A nanobody against a Caulobacter STY0301 family protein

The surface this nanobody covered on its target, a STY0301 family protein from Caulobacter, was made of several strands and an adjoining loop, with a mix of hydrophobic, polar and charged side chains. All structures and binding effects here were computed, not measured.

Target sequence: MRRYLLSMIAVGTMMTATAAHAVQMSCPASQKSKALNAASLFDGPPEGMVELRPEEGKEKNGLLRTYWMLGDIHKAGRVPHLVCGYEDGGQVVMKLGKTVRACIRFVRTDKKGASSVFSVRCE

Starting nanobody: DVQLVESGGGVVQPGGSLRLSCVASGYTVSRLTVGWYRQAPGKEREKVAHINIFGYAYYADSAKGRFTISRDESKNTVYLQMNSLRPEDTAAYYCRAETYKGLDDYWGQGTLVTVSS

Predicted structure:
């Protein structure tokens, strides 16, 4: 959530970006000081469901992008759920409203070959 | 390099129970999607259940209400509790693990379950 219009006369320098018009959801980068390391999307509540297979994007410099298009889920009247996982096993589950059209999941592979999610952006 | 060792198969009467175990090594089980598949004689291998890295379980229709998949991270093990067993549950049962990237599949050797009166 970016902004509200502010009619305040208060003061100081307001370094505002006026604005993105798109609703944007993302996995928090950390939870209770533990880093994001996993994320998946579900076609509805995750209990009892198979997670959606993402489409593969490009890999460059150890960075793999994968993504989901959400339009068919919304058209079917279902609500996509993004599940974010953290190093301690903690989770955040977010419902994605109809204005969210896609999610991009960024995966990095370290020098030992271990892969983890470091960012998810939904637009 | 994930290795999977199944155990717990055997012969039981209809209505009986068995618990299958799948012990993983070479990878932390909480970073794997682990599932159970079965193959009856003359039939195609079919999925029974899985538990994903978030701990959410999926069950095939044939297993719902009778089978429970669970994970014990301290023992690096996934279990399939099978209750109310029927003759049609007779099959070789295989543990399968997928890494989070989904590029590598690992299979156990299988454990035989026979349900007979």
């Amino acid at each position: 959530m970016r902004r509200y219009l502010l009619s305040m006369i208060a003061v100081g320098t307001m370094m505002t970006a006026t604005a993105a018009h798109a609703v944007q959801m993302s996995c928090p980068a950390s939870q209770k000081s533990k880093a994001l390391n996993a994320a998946s999307l579900f076609d509805g509540p995750p209990e009892g469901m198979v997670e959606l297979r993402p489409e593969e994007g490009k890999e460059k410099n150890g960075l793999l992008r994968t993504y989901w298009m959400l339009g068919d889920i919304h058209k079917a009247g279902r609500v996509p759920h993004l599940v974010c996982g953290y190093e301690d096993g903690g989770q955040v589950v977010m419902k994605l409203g109809k204005t969210v059209r896609a999610c991009i999941r960024f995966v990095r592979t370290d020098k030992k070959g271990a892969s983890s999610v470091f960012s998810v952006r939904c637009e | 390099d994930v290795q999977l060792v199944e155990s717990g198969g055997g012969v039981v009467q209809p209505g009986g129970s068995l618990r299958l175990s799948c012990v993983a090594s070479g990878y932390t089980v909480s970073r794997l999607t682990v599932g159970w598949y079965r193959q009856a004689p003359g039939k195609e291998r079919e999925k029974v259940a899985h538990i994903n890295i978030f701990g959410y379980a999926y069950y095939a229709d044939s297993a719902k209400g009778r089978f429970t998949i669970s994970r014990d991270e301290s023992k690096n093990t996934v279990y399939l509790q099978m209750n109310s067993l029927r003759p049609e549950d007779t099959a070789a049962y295989y543990c399968r693990a997928e890494t989070y990237k989904g590029l590598d599949d690992y299979w156990g050797q299988g454990t035989l379950v026979t349900v007979s009166s």

Numbering runs sequentially along each chain and follows no antibody scheme. Every mutation was made in the nanobody, on the best design so far.

Grafting Leu103 to Val onto the starting design left its predicted grip essentially unchanged. This CDR3 leucine had only grazed the target's Glu56, and valine made no lasting contact, so there was probably little to lose.

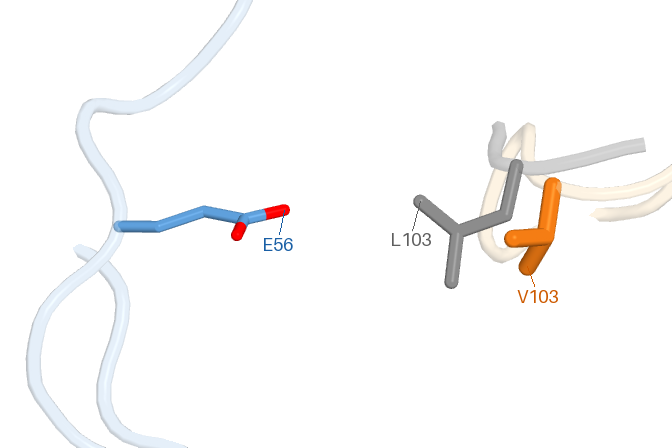
Leu103 to Val near the target's Glu56, with the old side chain gray, the new one orange and target residues blue. Only one of the repeated predictions is pictured each time, with dashes for its possible hydrogen bonds; some don't hold up in repeat predictions, and the text doesn't count them.

Phe54 to Ile, in CDR2, was predicted to make a poorer binder. The phenylalanine had rested against the target's Ala38, Ala39, Ser40, Val83 and Gln91, its backbone hydrogen bonding to Gln91. The mutant could not be placed reliably. Isoleucine is hydrophobic too, but branching next to the backbone may have suited this patch badly.

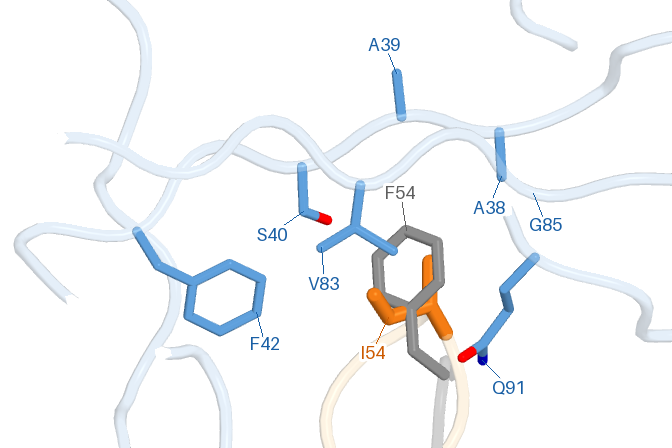
Phe54 to Ile with the target's Ala38, Ala39, Ser40, Val83 and Gln91.

The mutant carrying Leu103 to Ile roughly matched the starting design in predicted binding. Isoleucine brushed the target's Glu56 just as leucine had, and a new contact between the nanobody's Lys101 and the target's Leu64 brought no evident benefit.

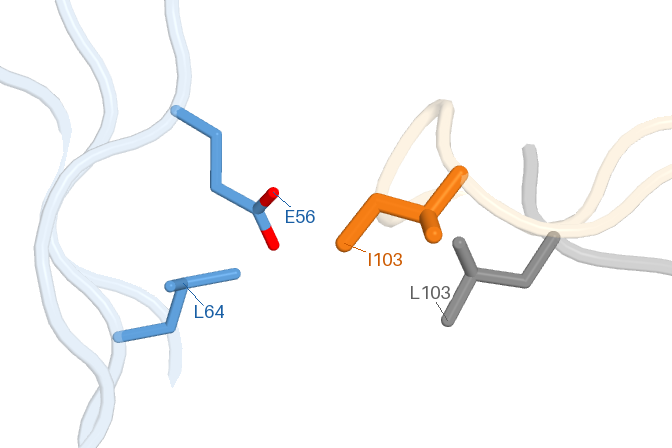
Leu103 to Ile with the target's Glu56 and Leu64.

With Asn52 to His, in CDR2, computed binding strength stayed about level. Asparagine had only skimmed the target's Phe42 and Glu51, whereas histidine leaned on both and hydrogen bonded to Ser40 and Glu51. The nanobody's Tyr56 also reached the target's Phe42, and its Tyr100 settled against Ala39. The richer contacts did not explain the flat result, and the starting design stayed in place.

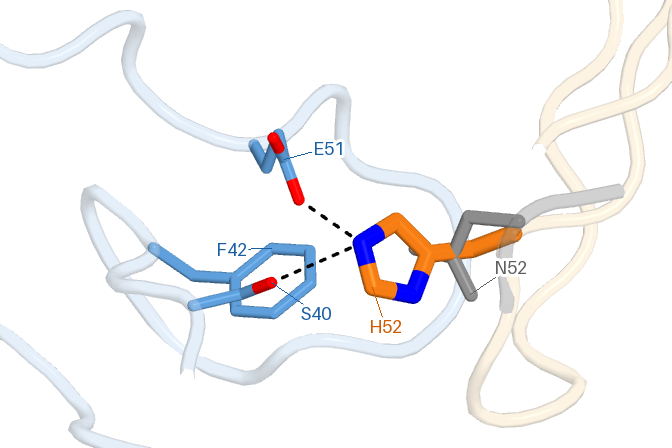
Asn52 to His with the target's Ser40, Phe42 and Glu51.

Introducing Thr33 to Ser, in CDR1, greatly tightened the predicted grip. Threonine had hardly reached the target's Glu51, but serine hydrogen bonded to it, as did the nanobody's His50. The nanobody's Arg31 also gained a bond to the target's Asn37 backbone, and its Phe54 met Phe42. Dropping the methyl group probably let the hydroxyl approach the carboxylate and the neighbors settle closer. This became the best design so far.

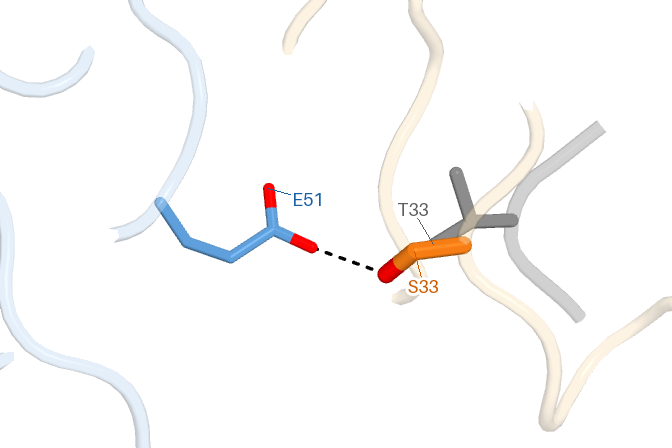
Thr33 to Ser beside the target's Glu51.

Against that design, Phe54 to Glu was predicted to give a much poorer binder. The ring had by now covered the target's Phe42 and Gly85 along with its earlier partners, while the mutant had no dependable binding mode. Burying a carboxylate on this largely nonpolar patch would probably be costly.

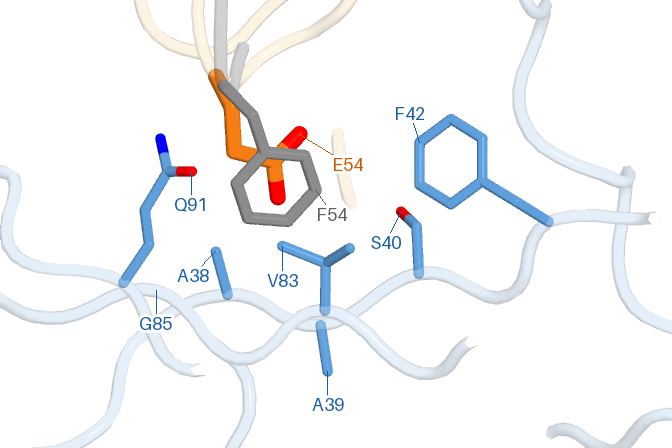
Phe54 to Glu, laid onto the earlier design's pose, with the target's Ala38, Phe42, Val83 and Gln91.

The mutant with Arg31 to His, in CDR1, underperformed the best design so far in the prediction. Arginine had hydrogen bonded to the target's backbone at Asn37 and Ser115, and histidine held no consistent contact. The shorter side chain presumably could not span the gap.

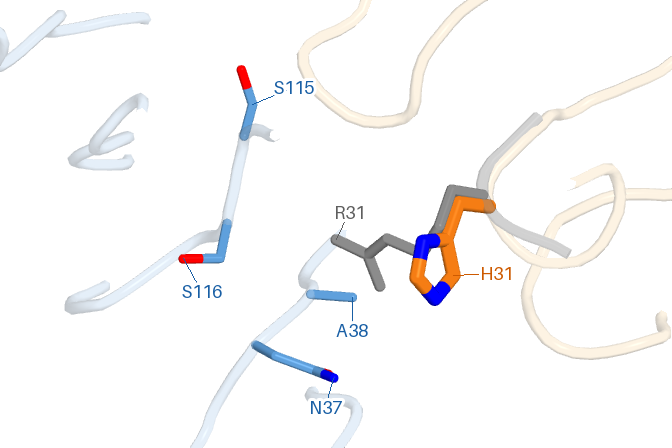
Arg31 to His with the target's Asn37, Ala38, Ser115 and Ser116.

For Phe54 to Ser, computed binding strength was far lower. The ring's broad contact around the target's Ala38, Phe42 and Val83 gave way to an uncertain placement of the nanobody. Serine is uncharged, so this suggested that losing hydrophobic bulk was damaging in itself.

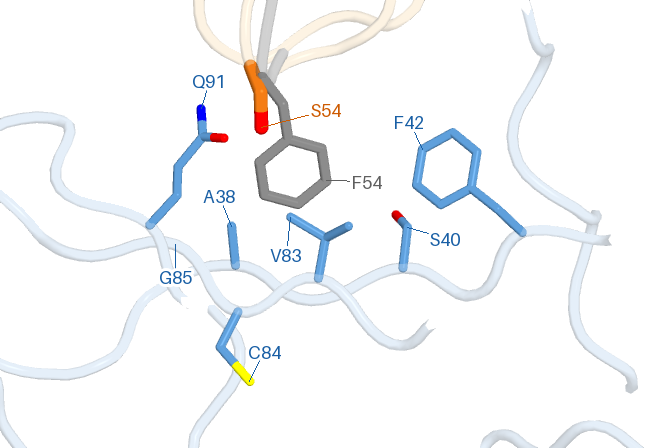
Phe54 to Ser, laid onto the earlier design's pose, with the target's Ala38, Ser40, Phe42, Val83 and Gln91.

Adding Ala57 to Thr, in CDR2, improved the predicted grip. Both residues made the same main-chain hydrogen bond with the target's Gly48. Elsewhere, the nanobody's Arg31 came to rest against the target's Asn37, while its Phe54 drew away from Phe42. These contacts offered no clear explanation, though threonine's preference for an extended backbone may have helped. The mutation was carried forward alongside Ser33.

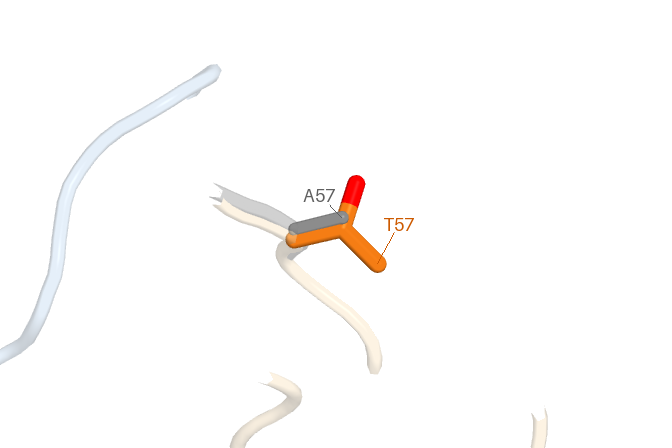
Ala57 to Thr, with no target residue close enough to be drawn.

Leu103 to Arg was predicted to leave binding much as it was. In this background the leucine lay against the target's Glu56 and Leu64, with a backbone hydrogen bond to Arg53. Arginine traded these for a salt bridge to Glu56, perhaps an even exchange at a tolerant position, and was not kept.

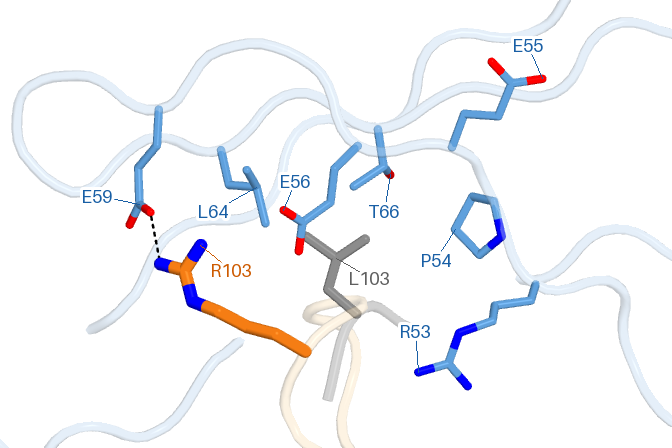
Leu103 to Arg with the target's Arg53, Glu56 and Leu64.

The mutant bearing Tyr58 to Leu, in CDR2, fell far short of the best design so far in modelled binding. Tyrosine had lain against Gly48 and Val50 in the target's loop, and with leucine no convincing arrangement emerged. A broad, flat ring probably covered this stretch in a way that a shorter aliphatic side chain could not.

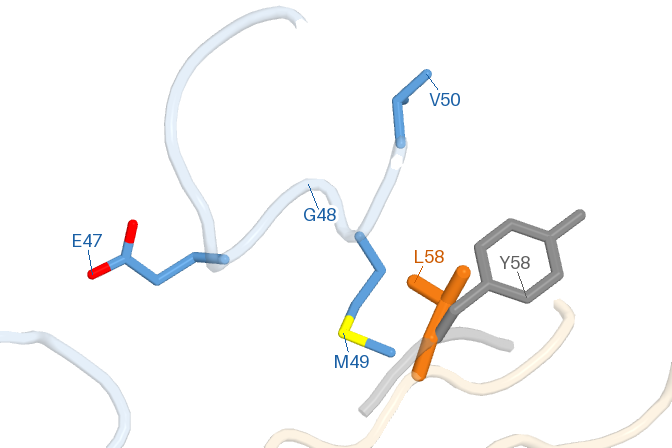
Tyr58 to Leu with the target's Glu47, Gly48, Met49 and Val50.

With Ser33 to Asp, predicted binding strength dropped steeply. The hydrogen bond to the target's Glu51 was replaced by one carboxylate close to another, which probably repelled. The nanobody's Glu98, also acidic, no longer sat near Glu51, but any relief from that did not compensate.

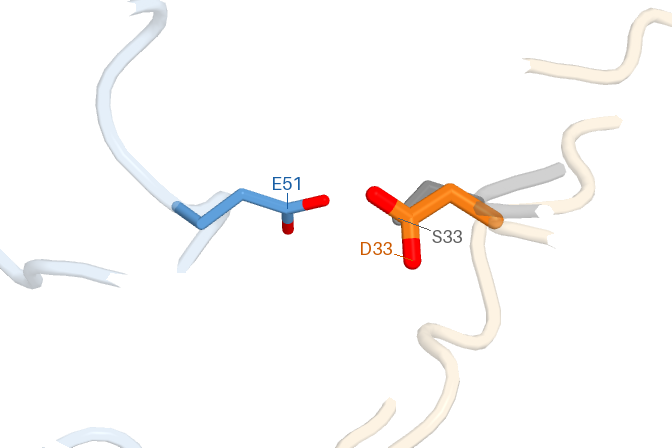
Ser33 to Asp beside the target's Glu51.

Putting Phe54 to Leu into the best design so far strengthened its predicted grip. Leucine gave up the target's Gly85 but kept Ala38, Ala39, Ser40, Val83 and Gln91, including the backbone bond to Gln91. Nearby, the nanobody's His50 closed against the target's Glu51, its Asn52 bonded to Ser40, and its Tyr56 exchanged Glu47 for Phe42, while its Leu103 lost the bond to Arg53. Leucine, branching farther out than isoleucine, may have filled the patch while giving its neighbors more room than phenylalanine did. It was retained with Ser33 and Thr57.

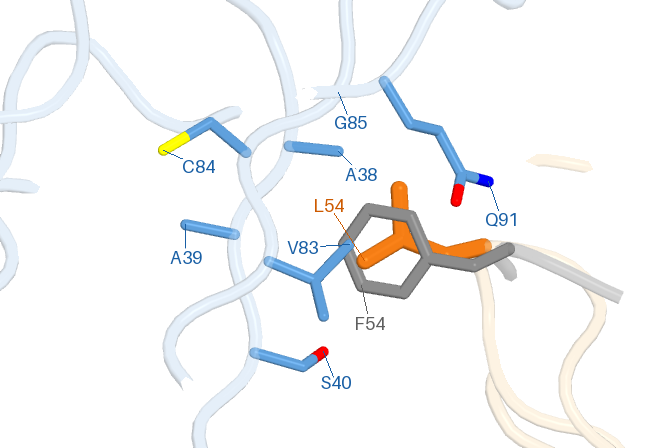
Phe54 to Leu with the target's Ala38, Ala39, Ser40, Val83, Gly85 and Gln91.

Against this design, Asn52 to Thr was predicted to make a far weaker binder. Asparagine now hydrogen bonded to the target's Ser40 and Glu51, whereas threonine merely skimmed Phe42, Met49, Val50 and Glu51. The nanobody's His50 also let go of the target's Glu51, and its Leu54 of Gln91, although its Tyr27 gained a bond to Ser115. Since histidine had been tolerated earlier, the position seemed to need a polar group with more reach than threonine's.

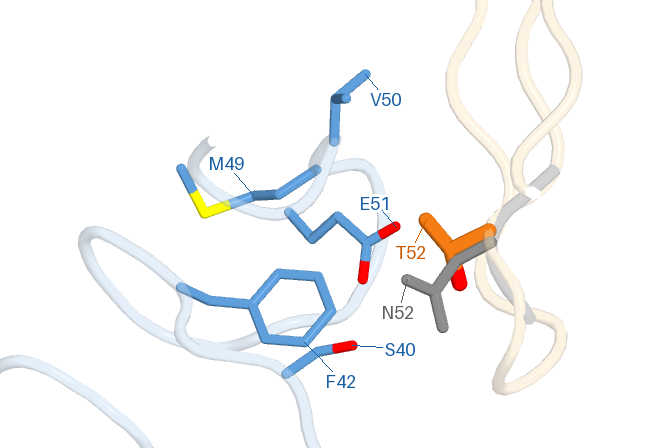
Asn52 to Thr with the target's Ser40, Phe42, Met49, Val50 and Glu51.

The mutant with Tyr56 to Leu, in CDR2, trailed the best design so far by a wide margin in predicted binding. Tyrosine had nestled among the target's Phe42, Pro46, Val83 and Gln91 and hydrogen bonded to Gln91. The mutant's position on the target was uncertain. Leucine removed both ring and hydroxyl, so either loss may have been responsible.

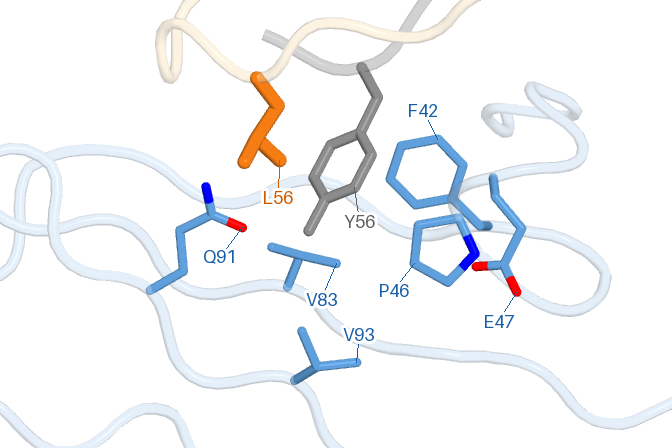
Tyr56 to Leu with the target's Phe42, Pro46, Val83 and Gln91.

For Ser33 to Glu, computed binding strength was lower. Like aspartate, glutamate put a negative charge beside the target's Glu51 in place of a hydrogen bond. The nanobody's His50 lost its hold on Glu51 and its Thr57 lost the bond to the target's Gly48, while its Tyr27 gained one to Ser115. The penalty was milder than aspartate's, perhaps because the longer chain could turn aside, though the backgrounds differed.

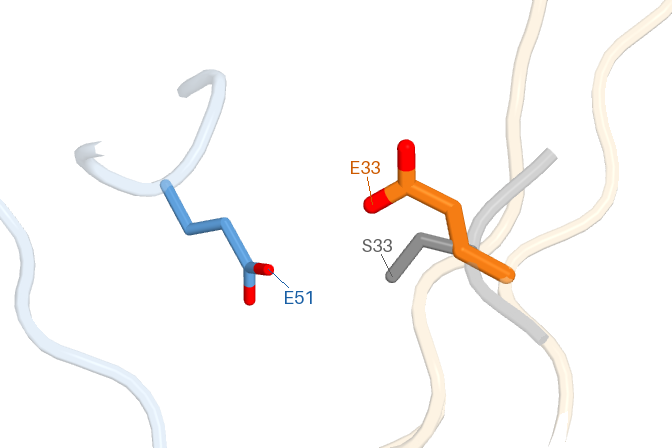
Ser33 to Glu beside the target's Glu51.

The best design overall combined Thr33 to Ser, Ala57 to Thr and Phe54 to Leu. It was predicted to bind far better than the starting nanobody, with a confidently modelled interface.

Final nanobody: DVQLVESGGGVVQPGGSLRLSCVASGYTVSRLSVGWYRQAPGKEREKVAHINILGYTYYADSAKGRFTISRDESKNTVYLQMNSLRPEDTAAYYCRAETYKGLDDYWGQGTLVTVSS

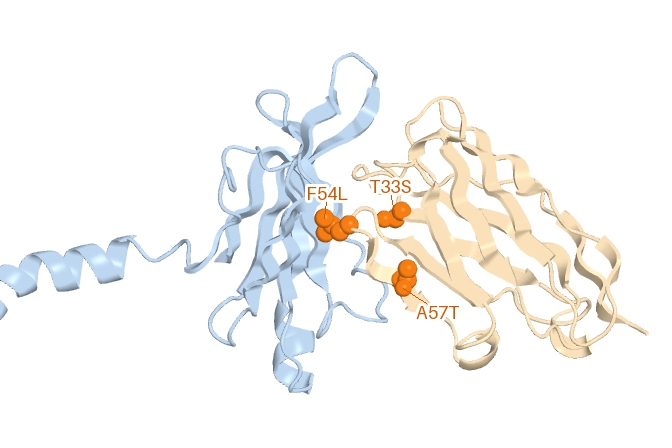
The final complex, with the target pale blue, the nanobody pale orange and the side chains that differ from the start as orange spheres.

The predictions favored a binder that surrounded the target's Glu51 with hydrogen bond donors: a small serine at nanobody position 33, histidine at 50, and asparagine or histidine at 52, which could also reach the target's Ser40. The patch around the target's Ala38 and Val83 wanted a sizeable hydrophobic residue at 54, with leucine ahead of phenylalanine. Tyrosines were preferred at 56 and 58, against the target's Phe42 and its loop from Pro46 to Val50, with threonine between them, and arginine at 31 reached the target's backbone.

In CDR3, Tyr100 lay against the target's Ala38, Arg105 and Val117, and Glu98 and Asp105 formed salt bridges with the target's Arg53, but none of these was varied. Position 103 was indifferent to the substitutions tried. The predictions argued against acidic residues at 33, threonine at 52, isoleucine, serine or glutamate at 54, histidine at 31, and leucine in place of either CDR2 tyrosine at 56 or 58.